The target is a (2Fe-2S)-binding protein from an unclassified Meiothermus.

Target sequence: MTPPLACRSNHALGKPVKLVTVKSLLTYEALARLEPGDSFFFCPAAGCEVVYYSSRQAFTTDDLRVKVYPKDPSGEVPLCYCFGWTRAKLEEQIKSGFVHAVQDIRAHIQAKRCACELRNPQGACCLGNVEAYIRQRGEA

Starting binder: SEEEEEEEEEERIRRAFDRELDELIEKLVEENGGNLSSEKVEEKIDKFVRKVKAMKARRRRRQ

Co-folded model of the target and the binder:
């Protein structure tokens, strides 16, 4: 396992991301520039345009074919890409007092419908994003 | 203008690429039951990437 590298732009530690994830989410133009021999990291910083980077390369939000949580603050950007959970959808449930997002996502995962390695820019299960969002909103 | 026509053509290519990749991902999910970290899945994505790079190289030579 390659140790984490700090993001070149903001020095925050990135999270390792599989090359298959990067290959699945880069635009047609960006994919042509990809050096597949590198180890890549996801930059988690919201104020930073860098999404993926290695020791030699960086790809920004313009280089991905989807809008990237947490980079884009829009309510329409998914926290869960596979099952369409956006900030806006989560806020509707939180406002109603009946939050079922986590249960619904778990049911889909049990039915083996999750494609997070290929659809989530972070390359990881989206449940963590949703759970963290709900917790943060409960603490506010 | 020629610049607008080129941008529209690149956008059409980008949309076609996105459709093809999304279809491949859907097929991989169906075939693998949500287990998308396997070497077989990585190989199929790699094959698609090589196809795209070859097509892009051919387009540049024709321009």
């Amino acid at each position: 396992m390659t140790p984490p590298l700090a993001c070149r732009s903001n020095h925050a530690l990135g999270k390792p991301v599989k090359l298959v994830t990067v290959k699945s989410l880069l635009t047609y133009e960006a994919l042509a520039r990809l050096e597949p021999g590198d180890s890549f990291f996801f930059c988690p910083a919201a104020g930073c345009e860098v999404v993926y980077y290695s020791s030699r390369q960086a790809f920004t939000t313009d280089d991905l074919r989807v809008k990237v949580y947490p980079k884009d603050p829009s309510g329409e950007v998914p926290l869960c890409y596979c099952f369409g959970w956006t900030r806006a959808k989560l806020e509707e449930q939180i406002k109603s007092g009946f939050v079922h997002a986590v249960q619904d996502i778990r049911a889909h995962i049990q039915a083996k419908r999750c494609a997070c390695e290929l659809r989530n820019p972070q390359g990881a299960c989206c449940l963590g994003n949703v759970e963290a969002y709900i917790r943060q909103r409960g603490e506010a | 203008s020629e610049e607008e026509e080129e941008e529209e053509e690149e956008e059409r290519i980008r949309r076609a690429f996105d459709r093809e990749l999304d279809e491949l991902i859907e097929k991989l999910v169906e075939e693998n039951g949500g287990n998308l970290s396997s070497e077989k899945v990585e190989e199929k994505i790699d094959k698609f990437v090589r196809k795209v790079k070859a097509m892009k190289a051919r387009r540049r030579r024709r321009q």

Every structure and binding outcome here is a model's prediction, and none has been measured in the lab.

## Positions 14 and 55

What happens when the binder takes R14S in its first helix and M55I in its second?

Result: The pair is predicted to be harmless but no real help, so the starting design remains the baseline, the best design so far. Arg14 forms a salt bridge with the target's Glu29, while Ser14 rests against the target's Tyr28 instead. Ile55 grazes that tyrosine, where Met55 has no steady contact.

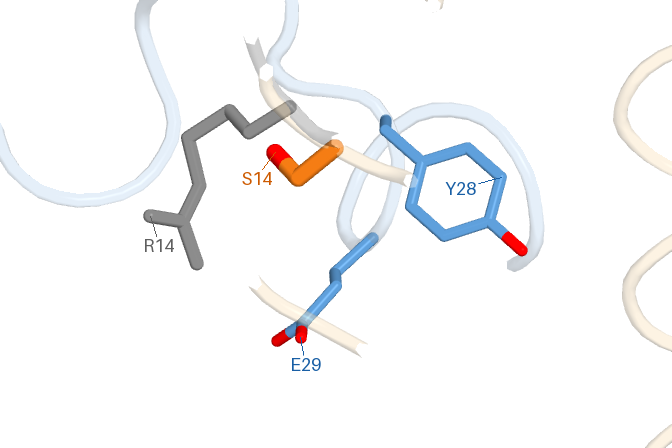
R14S beside the target's Tyr28 and Glu29, with the old side chain in gray, the new one in orange and target residues in blue. In every panel, a dashed line is a polar contact in that particular model; the description keeps to bonds found in a majority of the models.

## Positions 29 and 34

How does the binder fare with V29I in the first helix and G34D in the loop?

Result: This variant is far more likely to bind, by the model, and becomes the baseline. Ile29 keeps valine's contact with the target's Ala115 and also reaches Arg119. Asp34 trades glycine's backbone hydrogen bond to the target's Lys112 for packing against it. Elsewhere, the binder's Asp18 gains a hydrogen bond to the backbone of the target's Tyr28. Extra hydrophobic reach and an acid near a lysine could both help, but their shares can't be separated.

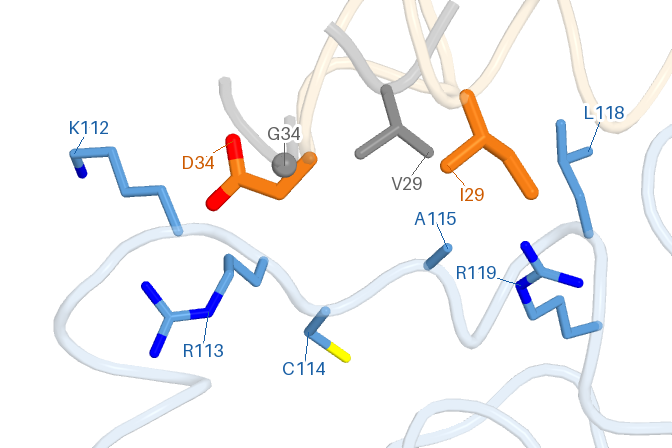
V29I and G34D with the target's Lys112, Ala115, Leu118 and Arg119.

## Positions 25 and 48

What do I25A and F48I do, one in each helix?

Result: They are predicted to be harmful and are dropped. Ala25 keeps isoleucine's contact with the target's Leu118 but exchanges Ser24 for Arg119. Ile48 loses the contact phenylalanine makes with the target's Leu31, and the binder shifts. Both swaps remove hydrophobic bulk, which may loosen the fit.

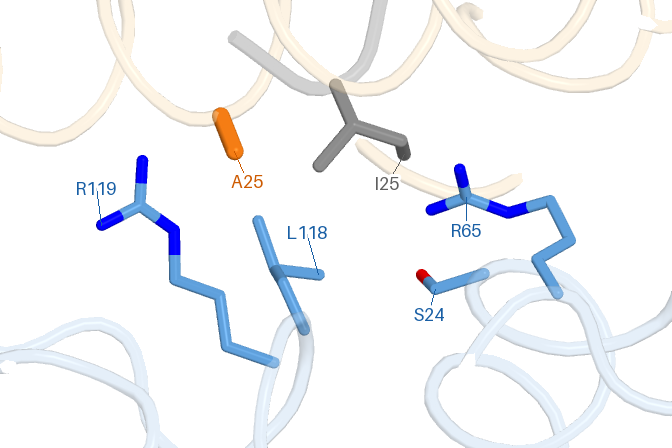
I25A near the target's Ser24, Arg65, Leu118 and Arg119.

## Positions 14 and 18

What about R14L with D18Y, a helical turn apart?

Result: By the model, binding becomes much less likely, and the baseline stands. Leu14 still touches the target's Tyr28 but cannot form arginine's salt bridge with Glu29. Tyr18 keeps aspartate's contacts with the target's Tyr28 backbone and Arg65, without the complementary charge. The binder moves, and its Ile13 and Phe17 come off Tyr28, perhaps displaced by the new side chains.

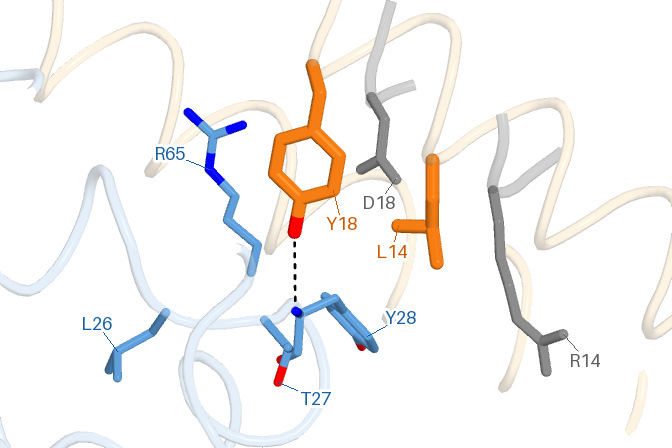
R14L and D18Y near the target's Tyr28 and Arg65, with the old binder laid onto the new pose.

## Position 14

What does R14S do alone on the current baseline?

Result: The swap is predicted to be helpful and joins the baseline. Ser14 gives up the salt bridge with the target's Glu29 and keeps the contact with Tyr28, suggesting that a small residue fits better beside the ring. The earlier neutral result with R14S involved both M55I and a different baseline, and either could explain the difference.

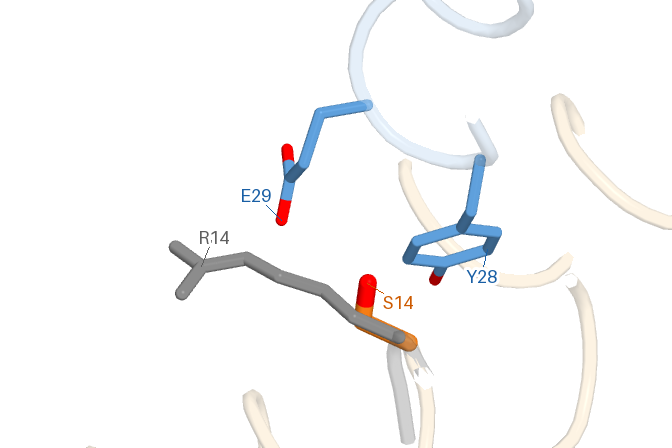
R14S next to the target's Tyr28 and Glu29.

## Positions 13 and 25

How do I13T and I25V affect the first helix?

Result: The predicted chance of binding hardly moves, and neither swap is kept. Thr13 lies against the target's Tyr28 as isoleucine does, while Val25 holds the target's Leu118 and lets go of Ser24. Both keep isoleucine's branching near the backbone, which may preserve enough of its shape.

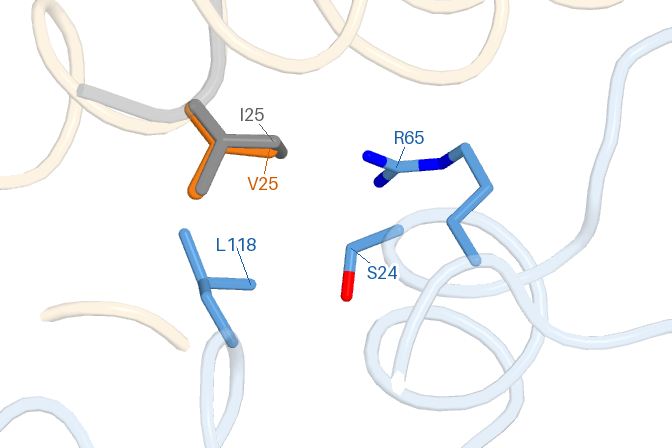
I25V with the target's Ser24, Arg65 and Leu118.

## Positions 25 and 26

And if I25V is paired with E26D?

Result: This pair is predicted to be harmless, with no gain to carry forward. Val25 again keeps the target's Leu118 and loses Ser24. Asp26 is shorter than glutamate but still forms the salt bridge with the target's Arg119, so charge seems to matter more than length here.

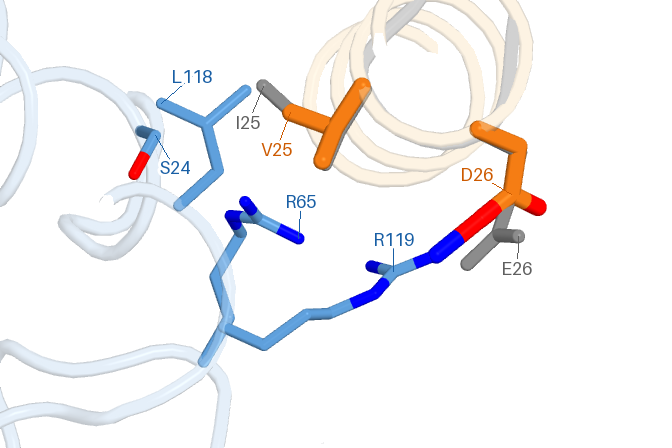
I25V and E26D near the target's Ser24, Leu118 and Arg119.

## Position 14 again

What does S14F do to the first helix?

Result: The model makes this variant far less likely to bind, so serine stays. Phe14 touches the target's Tyr28 just as Ser14 does, but the binder shifts, pulling its Ile13 off Tyr28 and its Leu36 off the target's Ala115. A rigid ring probably needs room that serine doesn't and that flexible arginine can manage without.

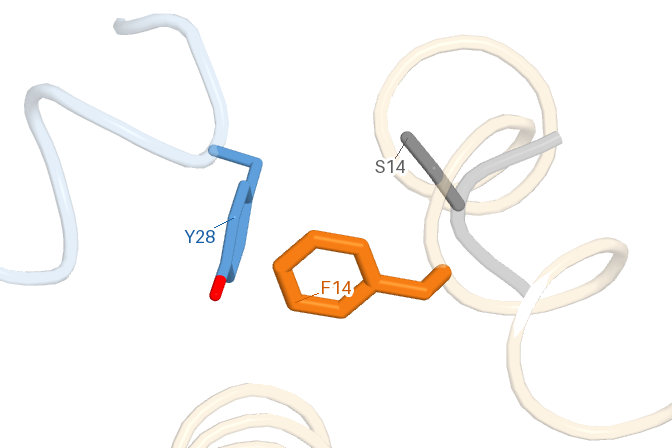
S14F at the target's Tyr28, with the old binder laid onto the new pose.

## Position 7

Does E7A, early in the first helix, change anything?

Result: It is predicted to make essentially no difference and is not adopted. Neither Glu7 nor Ala7 is in steady contact with the target, and both suit a helix.

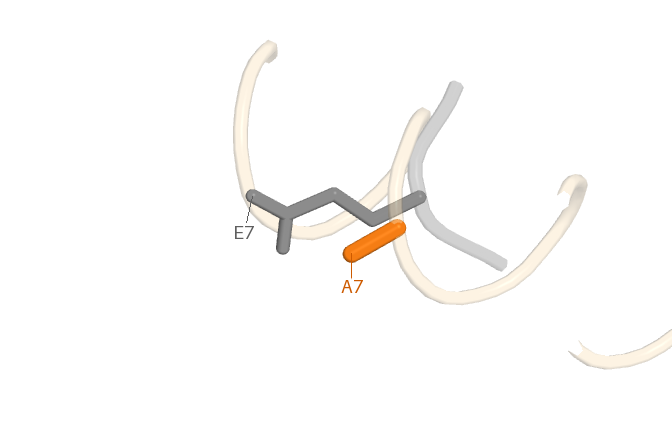
E7A, with no target residue close enough to draw.

## Position 26

How does the first helix take E26W?

Result: The swap is predicted to be harmful, and glutamate stays. Trp26 lies against the target's Arg119 but cannot replace the salt bridge. The binder repositions, and its Ile13 and Ser14 lose the target's Tyr28. Since aspartate is tolerated here, the lost charge, the added bulk or both are the likely cause.

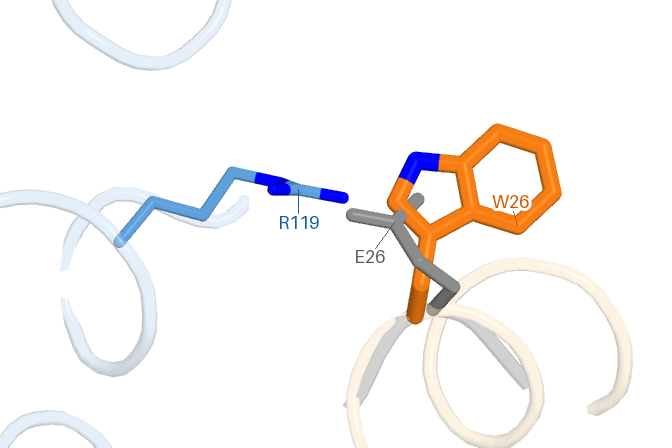
E26W beside the target's Arg119.

## Positions 33 and 34

What happens to the loop with G33D and D34E?

Result: Binding is much less likely, by the model, and both swaps are discarded. Gly33 brushes the target's Lys112 and Cys114, and Asp34 rests on Lys112, but neither replacement makes a steady contact. The binder shifts, and its Ile29 loses the target's Arg119. The turn may need glycine's flexibility, aspartate's shorter reach or both.

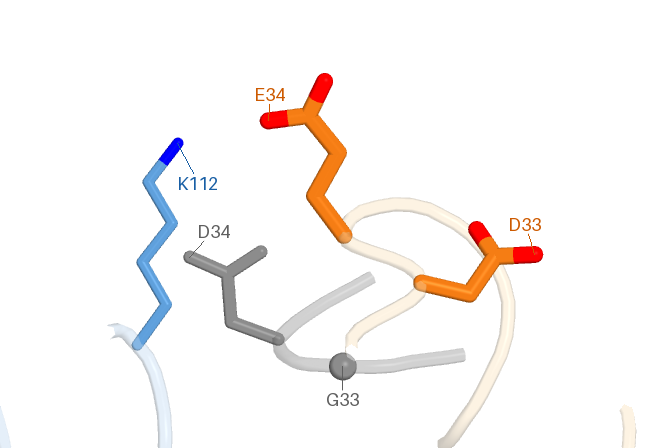
G33D and D34E near the target's Lys112, with the old binder laid onto the new pose.

## Position 37

What about S37V, farther along the loop?

Result: The change is predicted to be harmless, though no improvement, so the baseline holds. Ser37 hydrogen bonds to the target's Lys18 and Glu117, whereas Val37 simply packs against them. Such bonds may add little when water can supply the same thing.

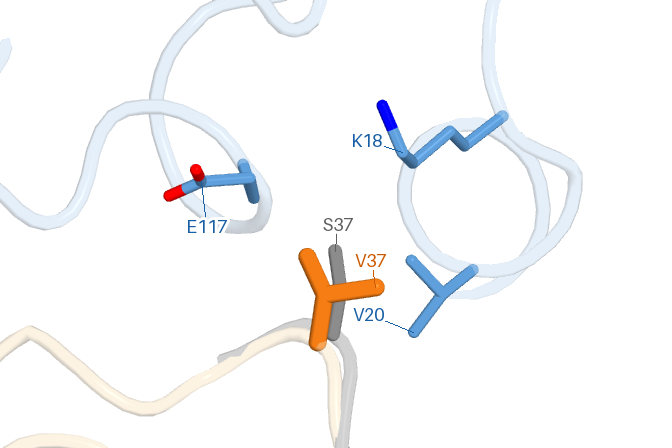
S37V with the target's Lys18, Val20 and Glu117.

## Positions 52 and 56

How does the second helix respond to V52K and K56W?

Result: Together they are predicted to be very harmful and are left behind. Val52 nestles against the target's Tyr28, Leu31 and Ala32, while Lys52 only skims Tyr28. Trp56 keeps lysine's contact with Tyr28 but loses Ala32 and the salt bridge to the target's Glu29. A charge probably suits this hydrophobic patch poorly, though either swap could be responsible.

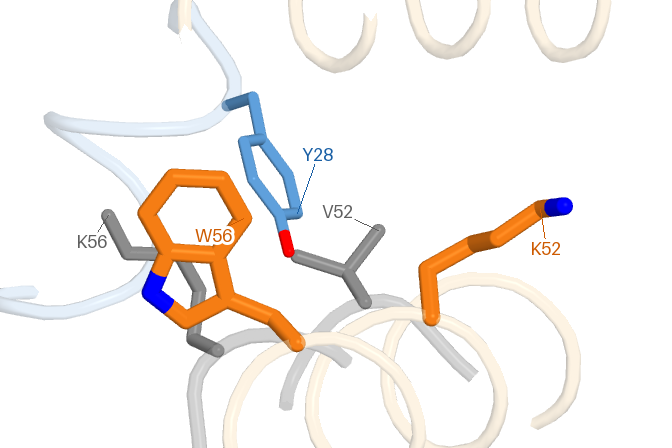
V52K and K56W by the target's Tyr28, with the old binder laid onto the new pose.

## Position 10

What does reversing a charge with E10K do?

Result: This variant is less likely to bind, by the model, so Glu10 remains. Glu10 sits near the target's like-charged Glu29, which makes lysine look attractive, yet Lys10 finds no steady partner. The contacts don't explain the loss.

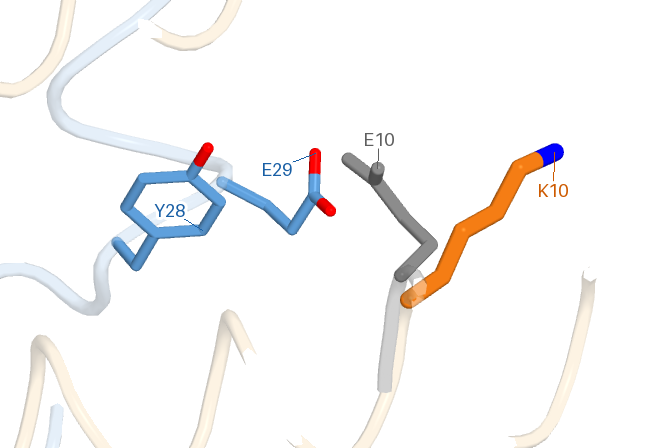
E10K near the target's Tyr28 and Glu29.

## Position 56

What is the effect of K56V by itself?

Result: The model predicts a harmful effect, and lysine is retained. Val56 still touches the target's Tyr28 and Ala32, but the salt bridge with Glu29 disappears. That points to lysine's charge as useful, although valine is also a poorer helix former.

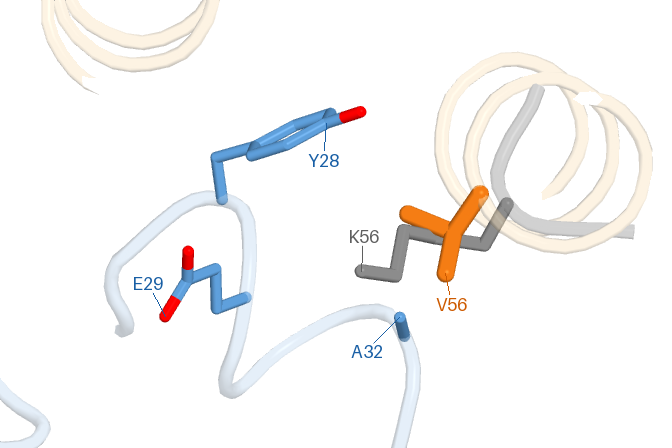
K56V with the target's Tyr28, Glu29 and Ala32.

## Positions 21 and 25

How does L21Y with I25V compare with the baseline?

Result: By the model, it is far less likely to bind and is set aside. Leu21 touches only the target's Arg65, while Tyr21 adds Lys23, Ser24 and Leu31, plus a hydrogen bond to the Lys23 backbone. Val25 again loses Ser24. As I25V is tolerated in two other pairings, suspicion falls on tyrosine, whose extra contacts may reflect crowding.

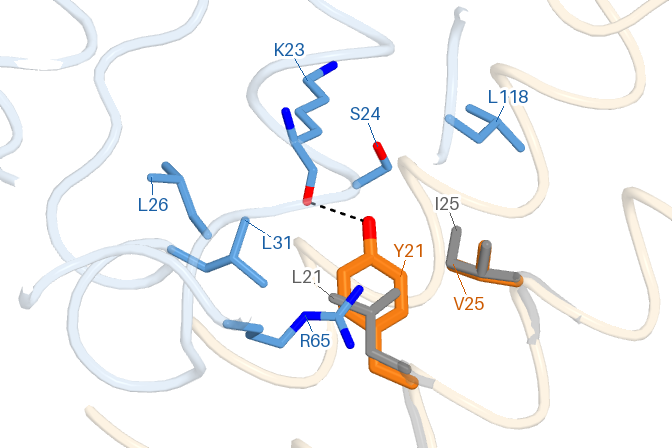
L21Y and I25V among the target's Lys23, Ser24, Leu31, Arg65 and Leu118.

## Positions 25 and 56

What follows from combining I25S and K56I?

Result: The combination is predicted to be strongly harmful, leaving the baseline unchanged. Ser25 loses isoleucine's contact with the target's Ser24 and scarcely reaches Leu118. Ile56 keeps the target's Tyr28 and Ala32 but, like valine, forfeits the salt bridge with Glu29. Lost hydrophobic packing and lost charge may both contribute.

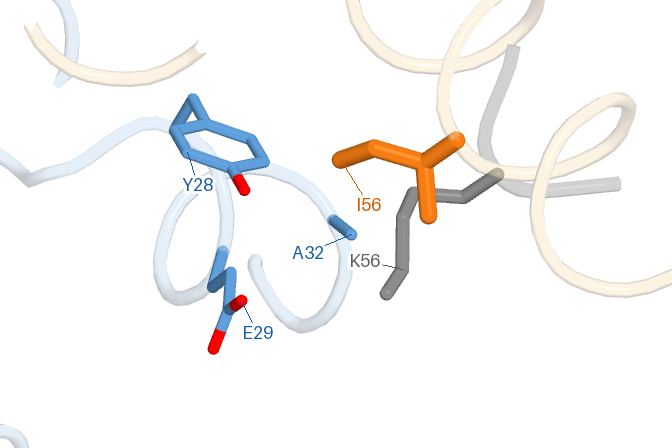
K56I beside the target's Tyr28, Glu29 and Ala32.

## What the predictions favor

The best design carries R14S, V29I and G34D. By the model, it is far more likely to bind than the starting design, and its interface is predicted with confidence.

Final binder: SEEEEEEEEEERISRAFDRELDELIEKLIEENGDNLSSEKVEEKIDKFVRKVKAMKARRRRRQ

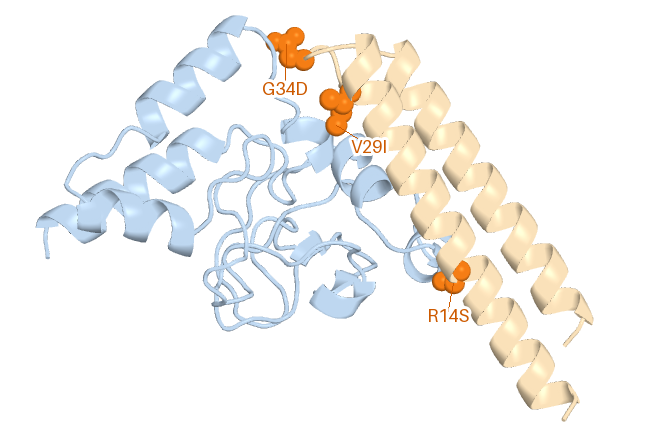
The final complex, with the target in pale blue, the binder in pale orange and the changed side chains as orange spheres.

Around the target's Tyr28, Leu31 and Ala32, the predictions favor close packing from the binder's Ile13, Phe17, Phe48 and Val52, with a small serine at position 14. Around the target's Ala115 and Leu118, they favor hydrophobic side chains: isoleucine or valine at binder position 25, along with Ile29 and Leu36. Several of these residues are never swapped alone, so their individual worth is uncertain.

Charge matters too. The model prefers Lys56 opposite the target's Glu29, an acid at position 26 opposite Arg119, and a Gly33–Asp34 loop beside Lys112. The binder's Asp22 and Asp46 also pair with the target's Arg65 and Lys23, though neither is tested. Binder positions 7 and 37 appear forgiving.

The predictions argue against large aromatic rings at binder positions 14 and 26, and probably 21, and against lysine at 10 or losing the lysine at 56. Evidence from paired swaps also cautions against a very small residue at 25 or a charge at 52.